Researcher: How does a binder grip a surface where charged arginines sit among greasy and aromatic side chains? The target is a Transposase IS110-like N-terminal domain-containing protein from Hyphomicrobiales, possibly just one domain of it.

Its sequence is: MDEITRIGMDTSKHVFQLHGVNAAEEVVLRKKLRRSQMIAFFEQMPPTVIAIEACGGSHYWARFLSSFGHEVKLIAPQLAKVYVRRGKNDAADAEALCEAASRPTMRFVPVKTAEQQAALMLVGVRERLILNRIGLP

The starting minibinder, 88 residues long, is: LKGFSKEEIEEILEAAEEDFDKKLKVAKKSPYFDDEVQLQADLFYFYLKKARKSLKEDDYKYLAEYLDAMFFHLIEALQLIEEIEELQ

A model of the two together, with the target as the first chain:
Amino acid sequence: MDEITRIGMDTSKHVFQLHGVNAAEEVVLRKKLRRSQMIAFFEQMPPTVIAIEACGGSHYWARFLSSFGHEVKLIAPQLAKVYVRRGKNDAADAEALCEAASRPTMRFVPVKTAEQQAALMLVGVRERLILNRIGLP
Amino acid sequence: LKGFSKEEIEEILEAAEEDFDKKLKVAKKSPYFDDEVQLQADLFYFYLKKARKSLKEDDYKYLAEYLDAMFFHLIEALQLIEEIEELQ
């Protein structure tokens, strides 16, 4: 059993699905974690590469996991779906992210700062408030 | 934060809190409500309180970080609540 070098993590459901490989590209980790278990798991883990699908919450996860020394790669959904094996499930999504992050030509989404993300969210809520006031859906 | 007045941010926080309070109240009635949802909700309120204190004291050193964490936990809680609704 060799050291984990890269993890794909699917965060789209109640539990997070992890797919981890070693330097030989052998699967050495398949695990489900509740959100409450994430801190302890990654804090105890030696620094590794973690691939996550870019979405609203993923930038926060990236900054959080990076504080433990991990290298977090955000992958746009349209690029990640190219690597999904046949079948639709959380394990397949996590495996696809792990595979996509290994490709030399993969373009990763830059991680937003806390200020950038907060401003984006404030804009979004303000727009929703304006729409509600004038009765638009 | 650039482009937002103190008053605008306070209004946004009030709207977010009001919306979430309603959704959380409904979610707590579900047999599928659990400590994961409660944790995210508690963290949302924690950072909401921090952001409000920063605004009240005109101390903006950490405001962006508090808002970022607040919105993160709000979204996490809302996602978990949506999952609870799908189980019913």

Modeller: Burying a greasy patch is favorable, but taking water away from the neighboring charges has a cost. Every structure here is a computed model, and every effect on binding is predicted from such models rather than measured. Each design is built on, and compared with, the best so far, the incumbent.

Researcher: Binder Asp34 forms a salt bridge with target Arg34, while binder Asp68 pairs with target Arg63 and rests against Ala114 and Gln117. True or false: D34N+D68E is predicted to favor binding?

Modeller: False; it is predicted to disfavor binding. Asn34 has no lasting contact, and binder Glu36 also loses its bridge to target Arg34. Glu68 keeps the old partners and adds target Tyr60. Lost charge pairing may be the cost, though neither mutation is isolated.

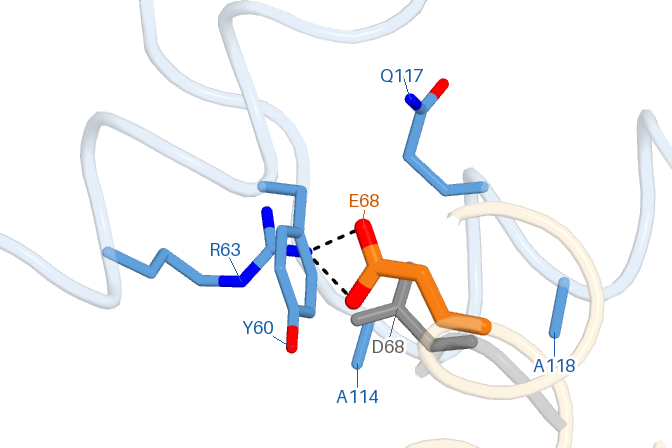
D68E is shown near target Tyr60, Arg63 and Gln117, with the old side chain gray, the new one orange and target residues blue. These views use one predicted model apiece and draw its polar contacts as dashes; the discussion ignores those that don't recur across predictions.

Researcher: D68W+E83H replaces that same Asp68 along with binder Glu83, which touches target Lys13 and hydrogen-bonds to His14. Is this a predicted gain in affinity?

Modeller: No, predicted affinity falls sharply. Trp68 spreads over target Tyr60, Arg63 and Phe64 but cannot form the salt bridge, and His83 only grazes target His14. The bridges to target Arg34 vanish too. Added bulk seems a poor trade for those polar contacts.

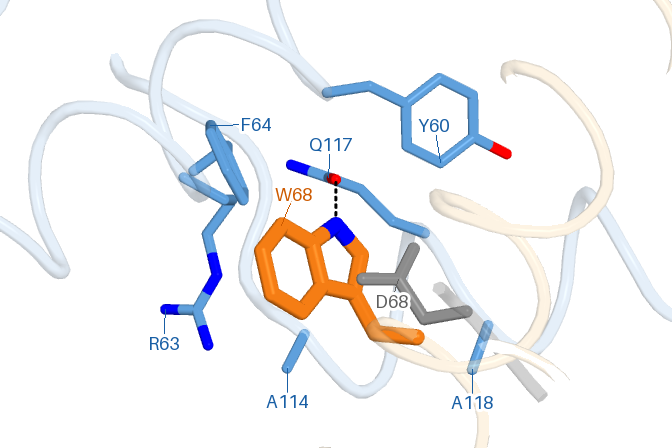
D68W is shown with target Tyr60, Arg63, Phe64 and Gln117.

Researcher: E83I alone changes the glutamate beside target Lys13 and His14. Is predicted binding up, down or flat?

Modeller: Up, and this design becomes the incumbent. Ile83 gives up the hydrogen bonds but still lies against both residues. A nonpolar side chain may suit the lysine's hydrocarbon stem and the histidine ring, without the cost of burying a charge. Elsewhere, binder Asp34 gains a hydrogen bond to target His14, and binder Gln40 meets target Arg35.

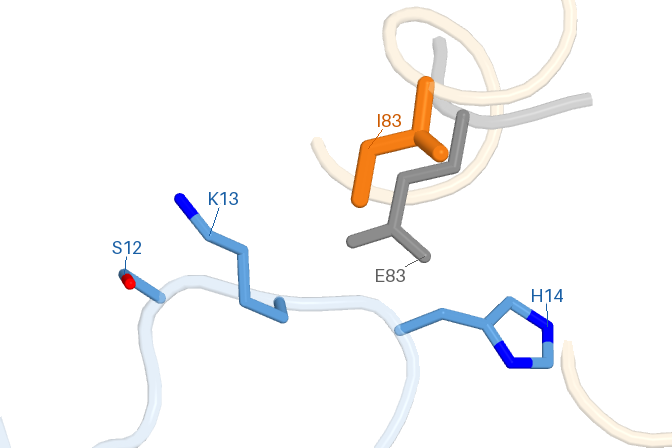
E83I is shown with target Ser12, Lys13 and His14.

Researcher: Binder Leu1 touches target Glu115 and Leu122, and binder Asp68 still pairs with target Arg63. Is L1Y+D68G predicted to bind better, worse or the same as the incumbent?

Modeller: Far worse. The model finds no reliable placement for the binder, so new contacts cannot be read. Glycine removes the acid and may loosen the binder's third helix, but the tyrosine could contribute as well.

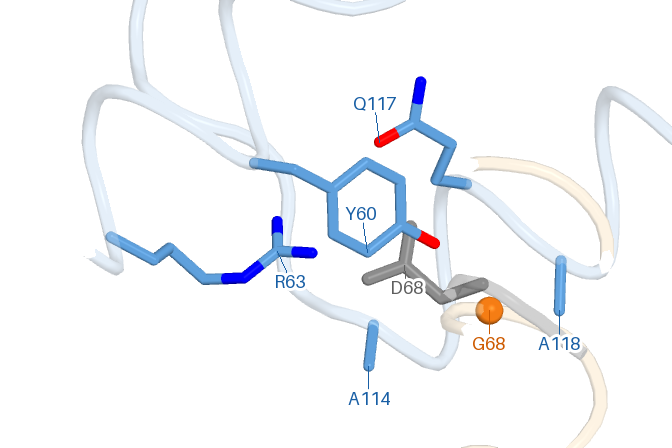
D68G is shown with target Tyr60, Arg63 and Ala114.

Researcher: Leu39, in the binder's second helix, leans on target Ser36. Does L39S weaken the modelled interaction?

Modeller: No, it is essentially unaffected, and the incumbent stays. Ser39 makes no persistent contact, which suggests that the leucine's touch on a small polar residue is worth little.

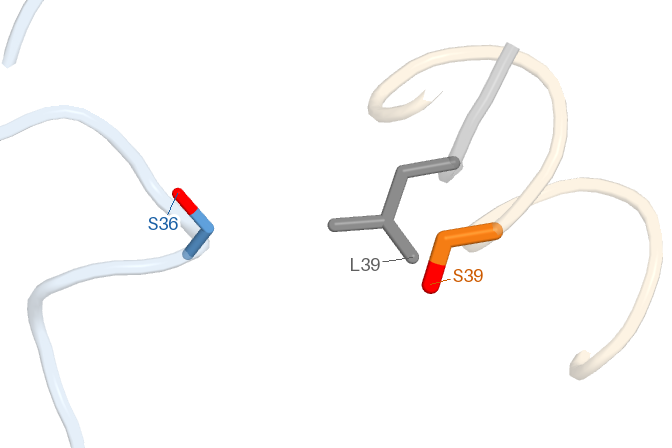
L39S is shown with target Ser36.

Researcher: Binder Glu11 pairs with target Arg133, and binder His73 brushes target Tyr60. Is E11W+H73F expected to keep, gain or lose binding?

Modeller: Likely to keep it, so neither mutation is adopted. Trp11 lies against target Leu129 and Arg133, and Phe73 against target Tyr60. The new packing may just repay the lost salt bridge.

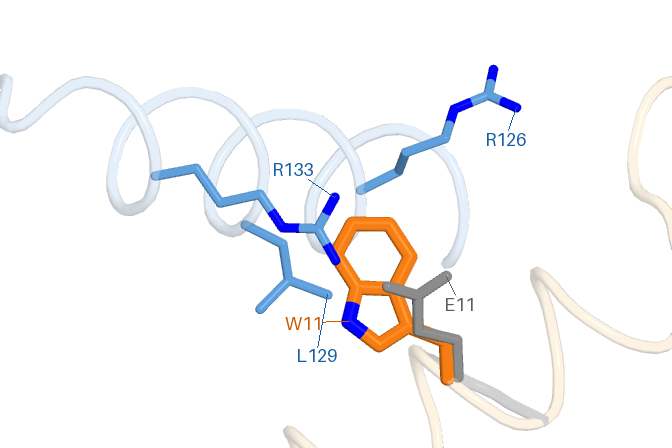
E11W is shown with target Arg126, Leu129 and Arg133.

Researcher: Asp58 sits in a binder loop with no stable target contact. True or false: D58G would favor binding in the model?

Modeller: False; predicted binding is about the same, and the mutation is left behind. Gly58 has no partner either, and the loop presumably tolerates extra flexibility.

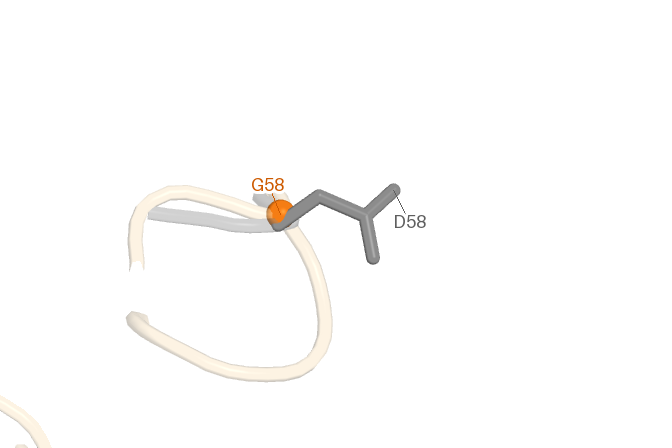
D58G is shown, with no target residue near enough to draw.

Researcher: L39E+A69P changes the leucine by target Ser36 and binder Ala69, which rests on target Tyr60. Does computed affinity improve?

Modeller: No, it drops. Glu39 disengages and Pro69 hardly reaches the tyrosine. Proline lacks the backbone hydrogen that a helix needs, so it may distort the binder's third helix. Since serine is tolerated at binder position 39, proline is the likelier cause, although the new charge may matter.

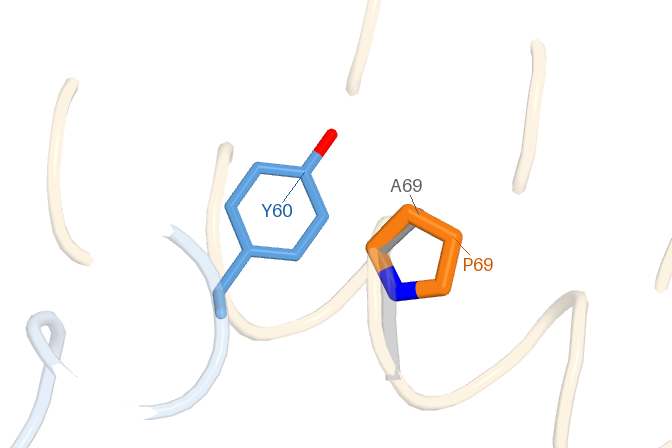
A69P is shown with target Tyr60.

Researcher: In the incumbent, binder Asp35 forms a salt bridge with target Arg34. Up, down or flat: predicted binding after D35W?

Modeller: Down. Trp35 settles against target Ser36 instead, and neighboring binder Glu36 loses its hydrogen bonds to the target backbone at Arg35 and Ser36. The large ring probably nudges that glutamate out of position, besides removing a charge.

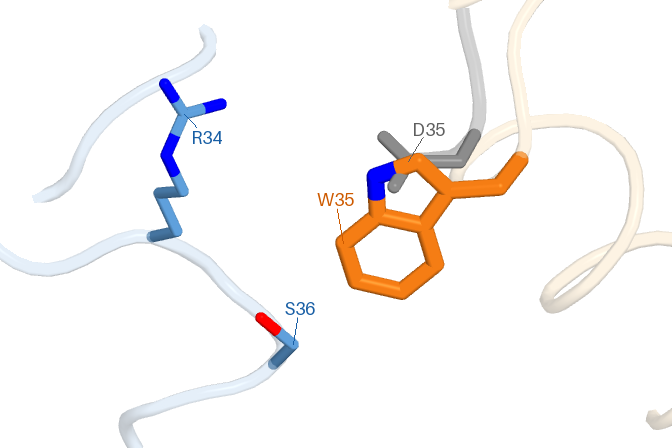
D35W is shown with target Arg34 and Ser36.

Researcher: Along with those backbone bonds, binder Glu36 pairs with target Arg34 and bonds to the Ser36 side chain. E36D+D68N shortens it and neutralizes the partner of target Arg63. Is predicted binding better, worse or the same?

Modeller: Much worse. Asp36 keeps the side-chain interactions but misses the backbone, and Asn68 offers target Arg63 a hydrogen bond in place of a salt bridge. Both reach and charge plausibly matter, in unknown proportions.

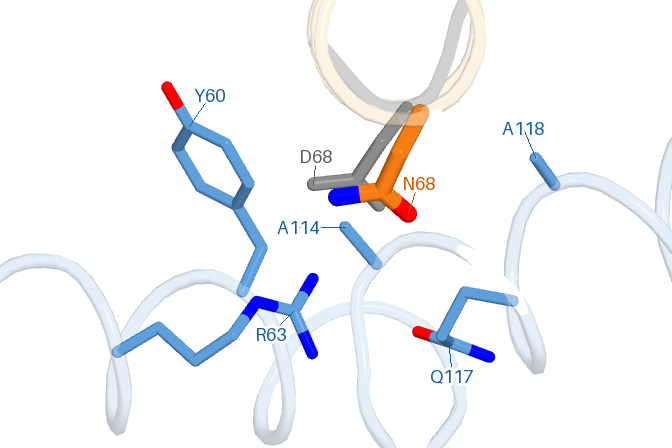
D68N is shown with target Arg63, Ala114 and Gln117.

Researcher: E36R changes only the glutamate that holds target Arg34, Arg35 and Ser36. Does it weaken the predicted interaction?

Modeller: Yes, greatly. Arg36 loses that whole network and merely skims target His14. A positive side chain is probably repelled by the target's arginines, and it cannot accept hydrogen bonds from backbone amides as a carboxylate does.

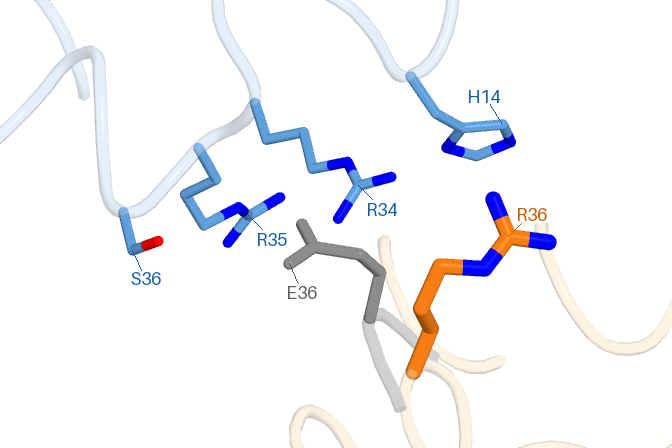
E36R is shown with target His14, Arg34, Arg35 and Ser36.

Researcher: Binder Ile12 sits against target Leu122 and Val125, and binder Leu80 against target His14 and Arg35. Should I expect I12V+L80Q to keep, gain or lose binding?

Modeller: It is expected to lose binding. Val12 retains its partners and adds target Arg126, while Gln80 keeps only target His14. Binder Glu36 also loses part of its hold. Less nonpolar surface at either mutated position could be responsible.

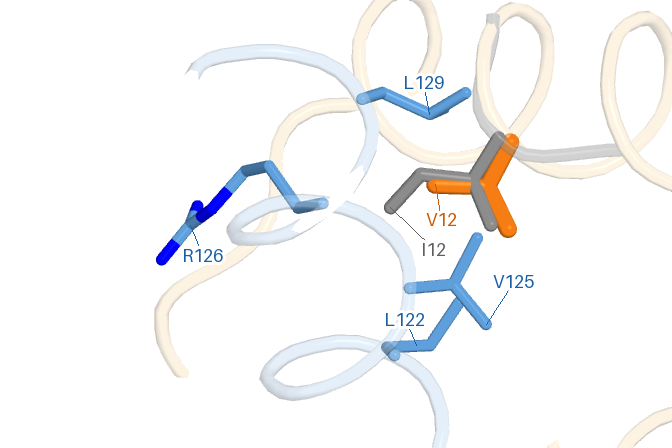
I12V is shown with target Leu122, Val125 and Arg126.

Researcher: L1R+L39D puts charges in place of the leucine on target Glu115 and Leu122 and the one on target Ser36. True or false: the prediction favors this design?

Modeller: False; modelled binding is weaker. Arg1 only brushes target Arg126, a like charge, and Asp39 finds no regular partner. Uncovering part of target Leu122 may hurt. An acid at binder position 39 might too, though it never appears alone.

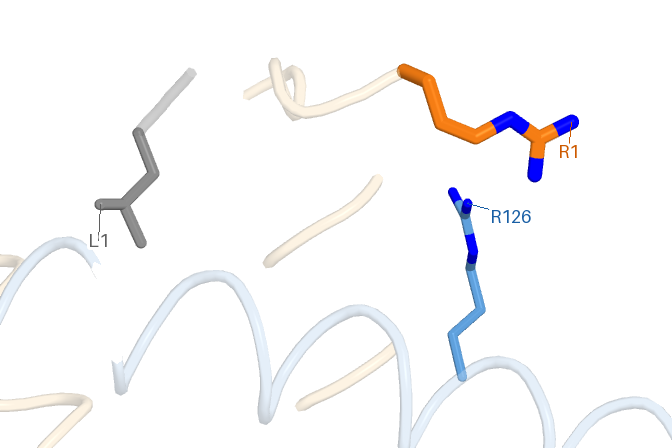
L1R is shown near target Arg126, with the old binder laid onto the new pose.

Researcher: Binder Gln40 touches target Arg35, and binder Phe71 nestles among target Met121, Leu122 and Val125. Is Q40R+F71Y a gain in predicted affinity?

Modeller: No, it reduces predicted affinity. Arg40 scarcely meets the target arginine, and Tyr71 retains only the methionine. Charge repulsion and a hydroxyl ill suited to a greasy patch are both reasonable explanations.

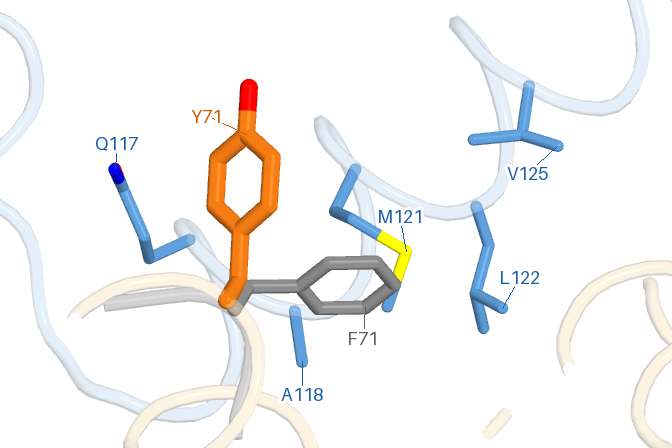
F71Y is shown with target Met121, Leu122 and Val125.

Researcher: Binder Ala16 has no consistent contact, and binder Gln79 hydrogen-bonds to the backbone of target Ser12. After A16V+Q79K, is computed binding up, down or flat?

Modeller: Up, so both mutations join E83I in the incumbent. Val16 reaches target Val125, extending the nonpolar face of the binder's first helix. Lys79 loses the hydrogen bond and sits near the like charge of target Arg35, so its contacts explain no gain. Valine is the more plausible contributor, but no design separates them.

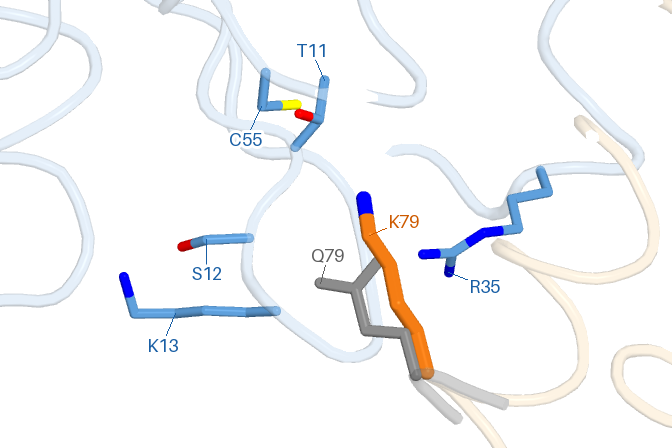
Q79K is shown with target Ser12, Lys13 and Arg35.

Researcher: Binder Glu65 just grazes target Ala114, and binder Leu87 has no lasting partner. Is E65I+L87K better, worse or the same for predicted binding?

Modeller: About the same, and the incumbent stands. Ile65 still only grazes the alanine, and Lys87 stays unengaged. Both seem too peripheral to matter much.

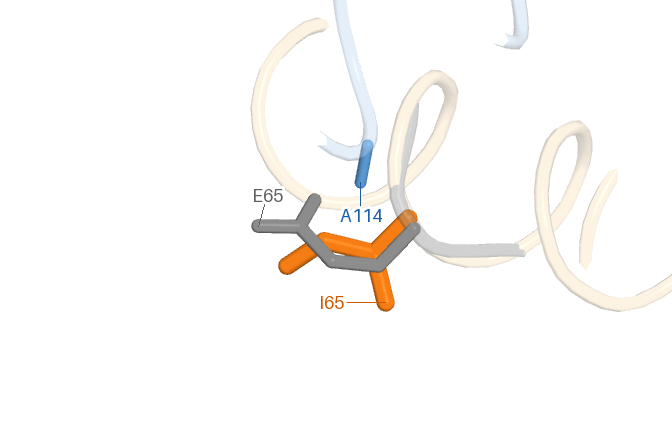
E65I is shown with target Ala114.

Researcher: Binder Ala15 touches target Leu129, while binder Glu76 lies along target Arg35 in a salt bridge. Does A15I+E76R weaken the modelled interaction?

Modeller: Yes, severely. Ile15 keeps the leucine contact, but Arg76 bonds instead to the target backbone at Thr11 and Lys13, and binder Glu36 loses its backbone bonds. The charge reversal is the likelier culprit, though the bulkier isoleucine cannot be cleared.

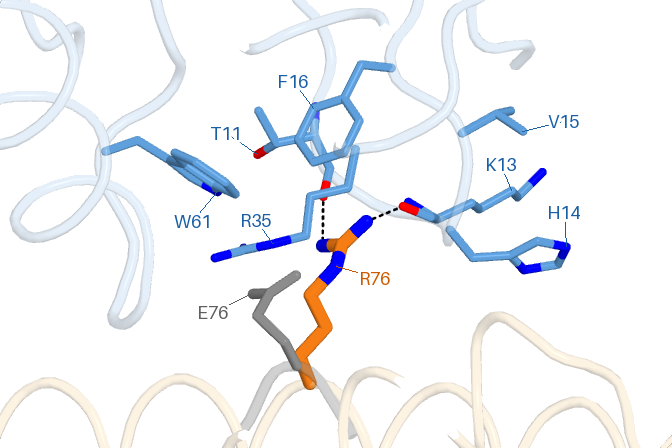
E76R is shown with target Thr11, Lys13 and Arg35.

Researcher: Phe33, in a binder loop, makes no sustained contact with the target. Is F33Y expected to keep, gain or lose binding?

Modeller: Likely to keep it, and the mutation is not carried forward. Tyr33 is equally uninvolved, so its hydroxyl apparently has nothing to offer the interface.

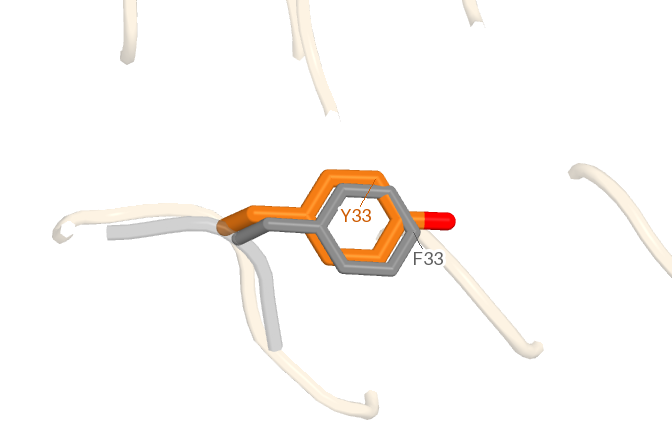
F33Y is shown, with no target residue within drawing range.

Researcher: Which design comes out best overall?

Modeller: The one carrying A16V+Q79K+E83I, which has a confidently modelled interface and is predicted to bind better than the start.

Its sequence is: LKGFSKEEIEEILEAVEEDFDKKLKVAKKSPYFDDEVQLQADLFYFYLKKARKSLKEDDYKYLAEYLDAMFFHLIEALKLIEIIEELQ

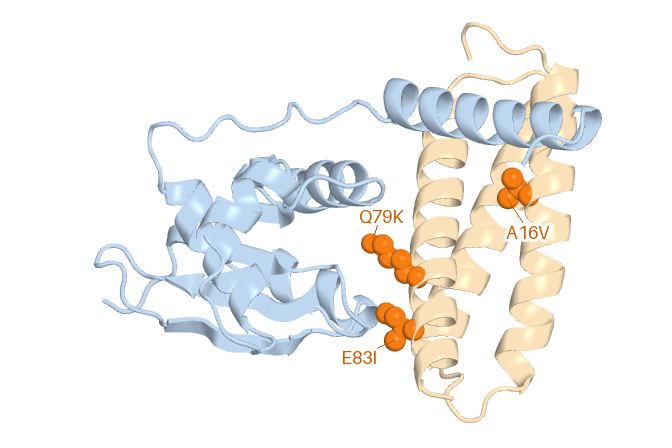
The whole final complex is shown with the target pale blue, the binder pale orange and the side chains that differ from the start as orange spheres.

Researcher: What does this target want from a binder?

Modeller: The predictions favor well-placed acids around a nonpolar center. The clearest case is binder Glu36, long enough to pair with target Arg34 while reaching the adjacent backbone. Binder Asp68 and Glu76 answer target Arg63 and Arg35, although the evidence for them comes from paired mutations.

On the target helix bearing Met121, Leu122 and Val125, the models favor hydrophobic side chains, supplied by binder Leu1, Phe4, Ile12, Val16 and Phe71. Binder Phe72 covers target Tyr60 and Trp61, but is never varied. Near target His14 they favor binder Leu80 and Ile83, the latter being the only gain traced to a single mutation.

They disfavor arginine at binder position 36 and tryptophan at 35. With less certainty, they also argue against arginine at 76, a shorter acid at 36, replacing Asp68, proline or glycine within the third helix, and polar groups on the greasy face. Mutations away from the interface leave predicted binding about where it is.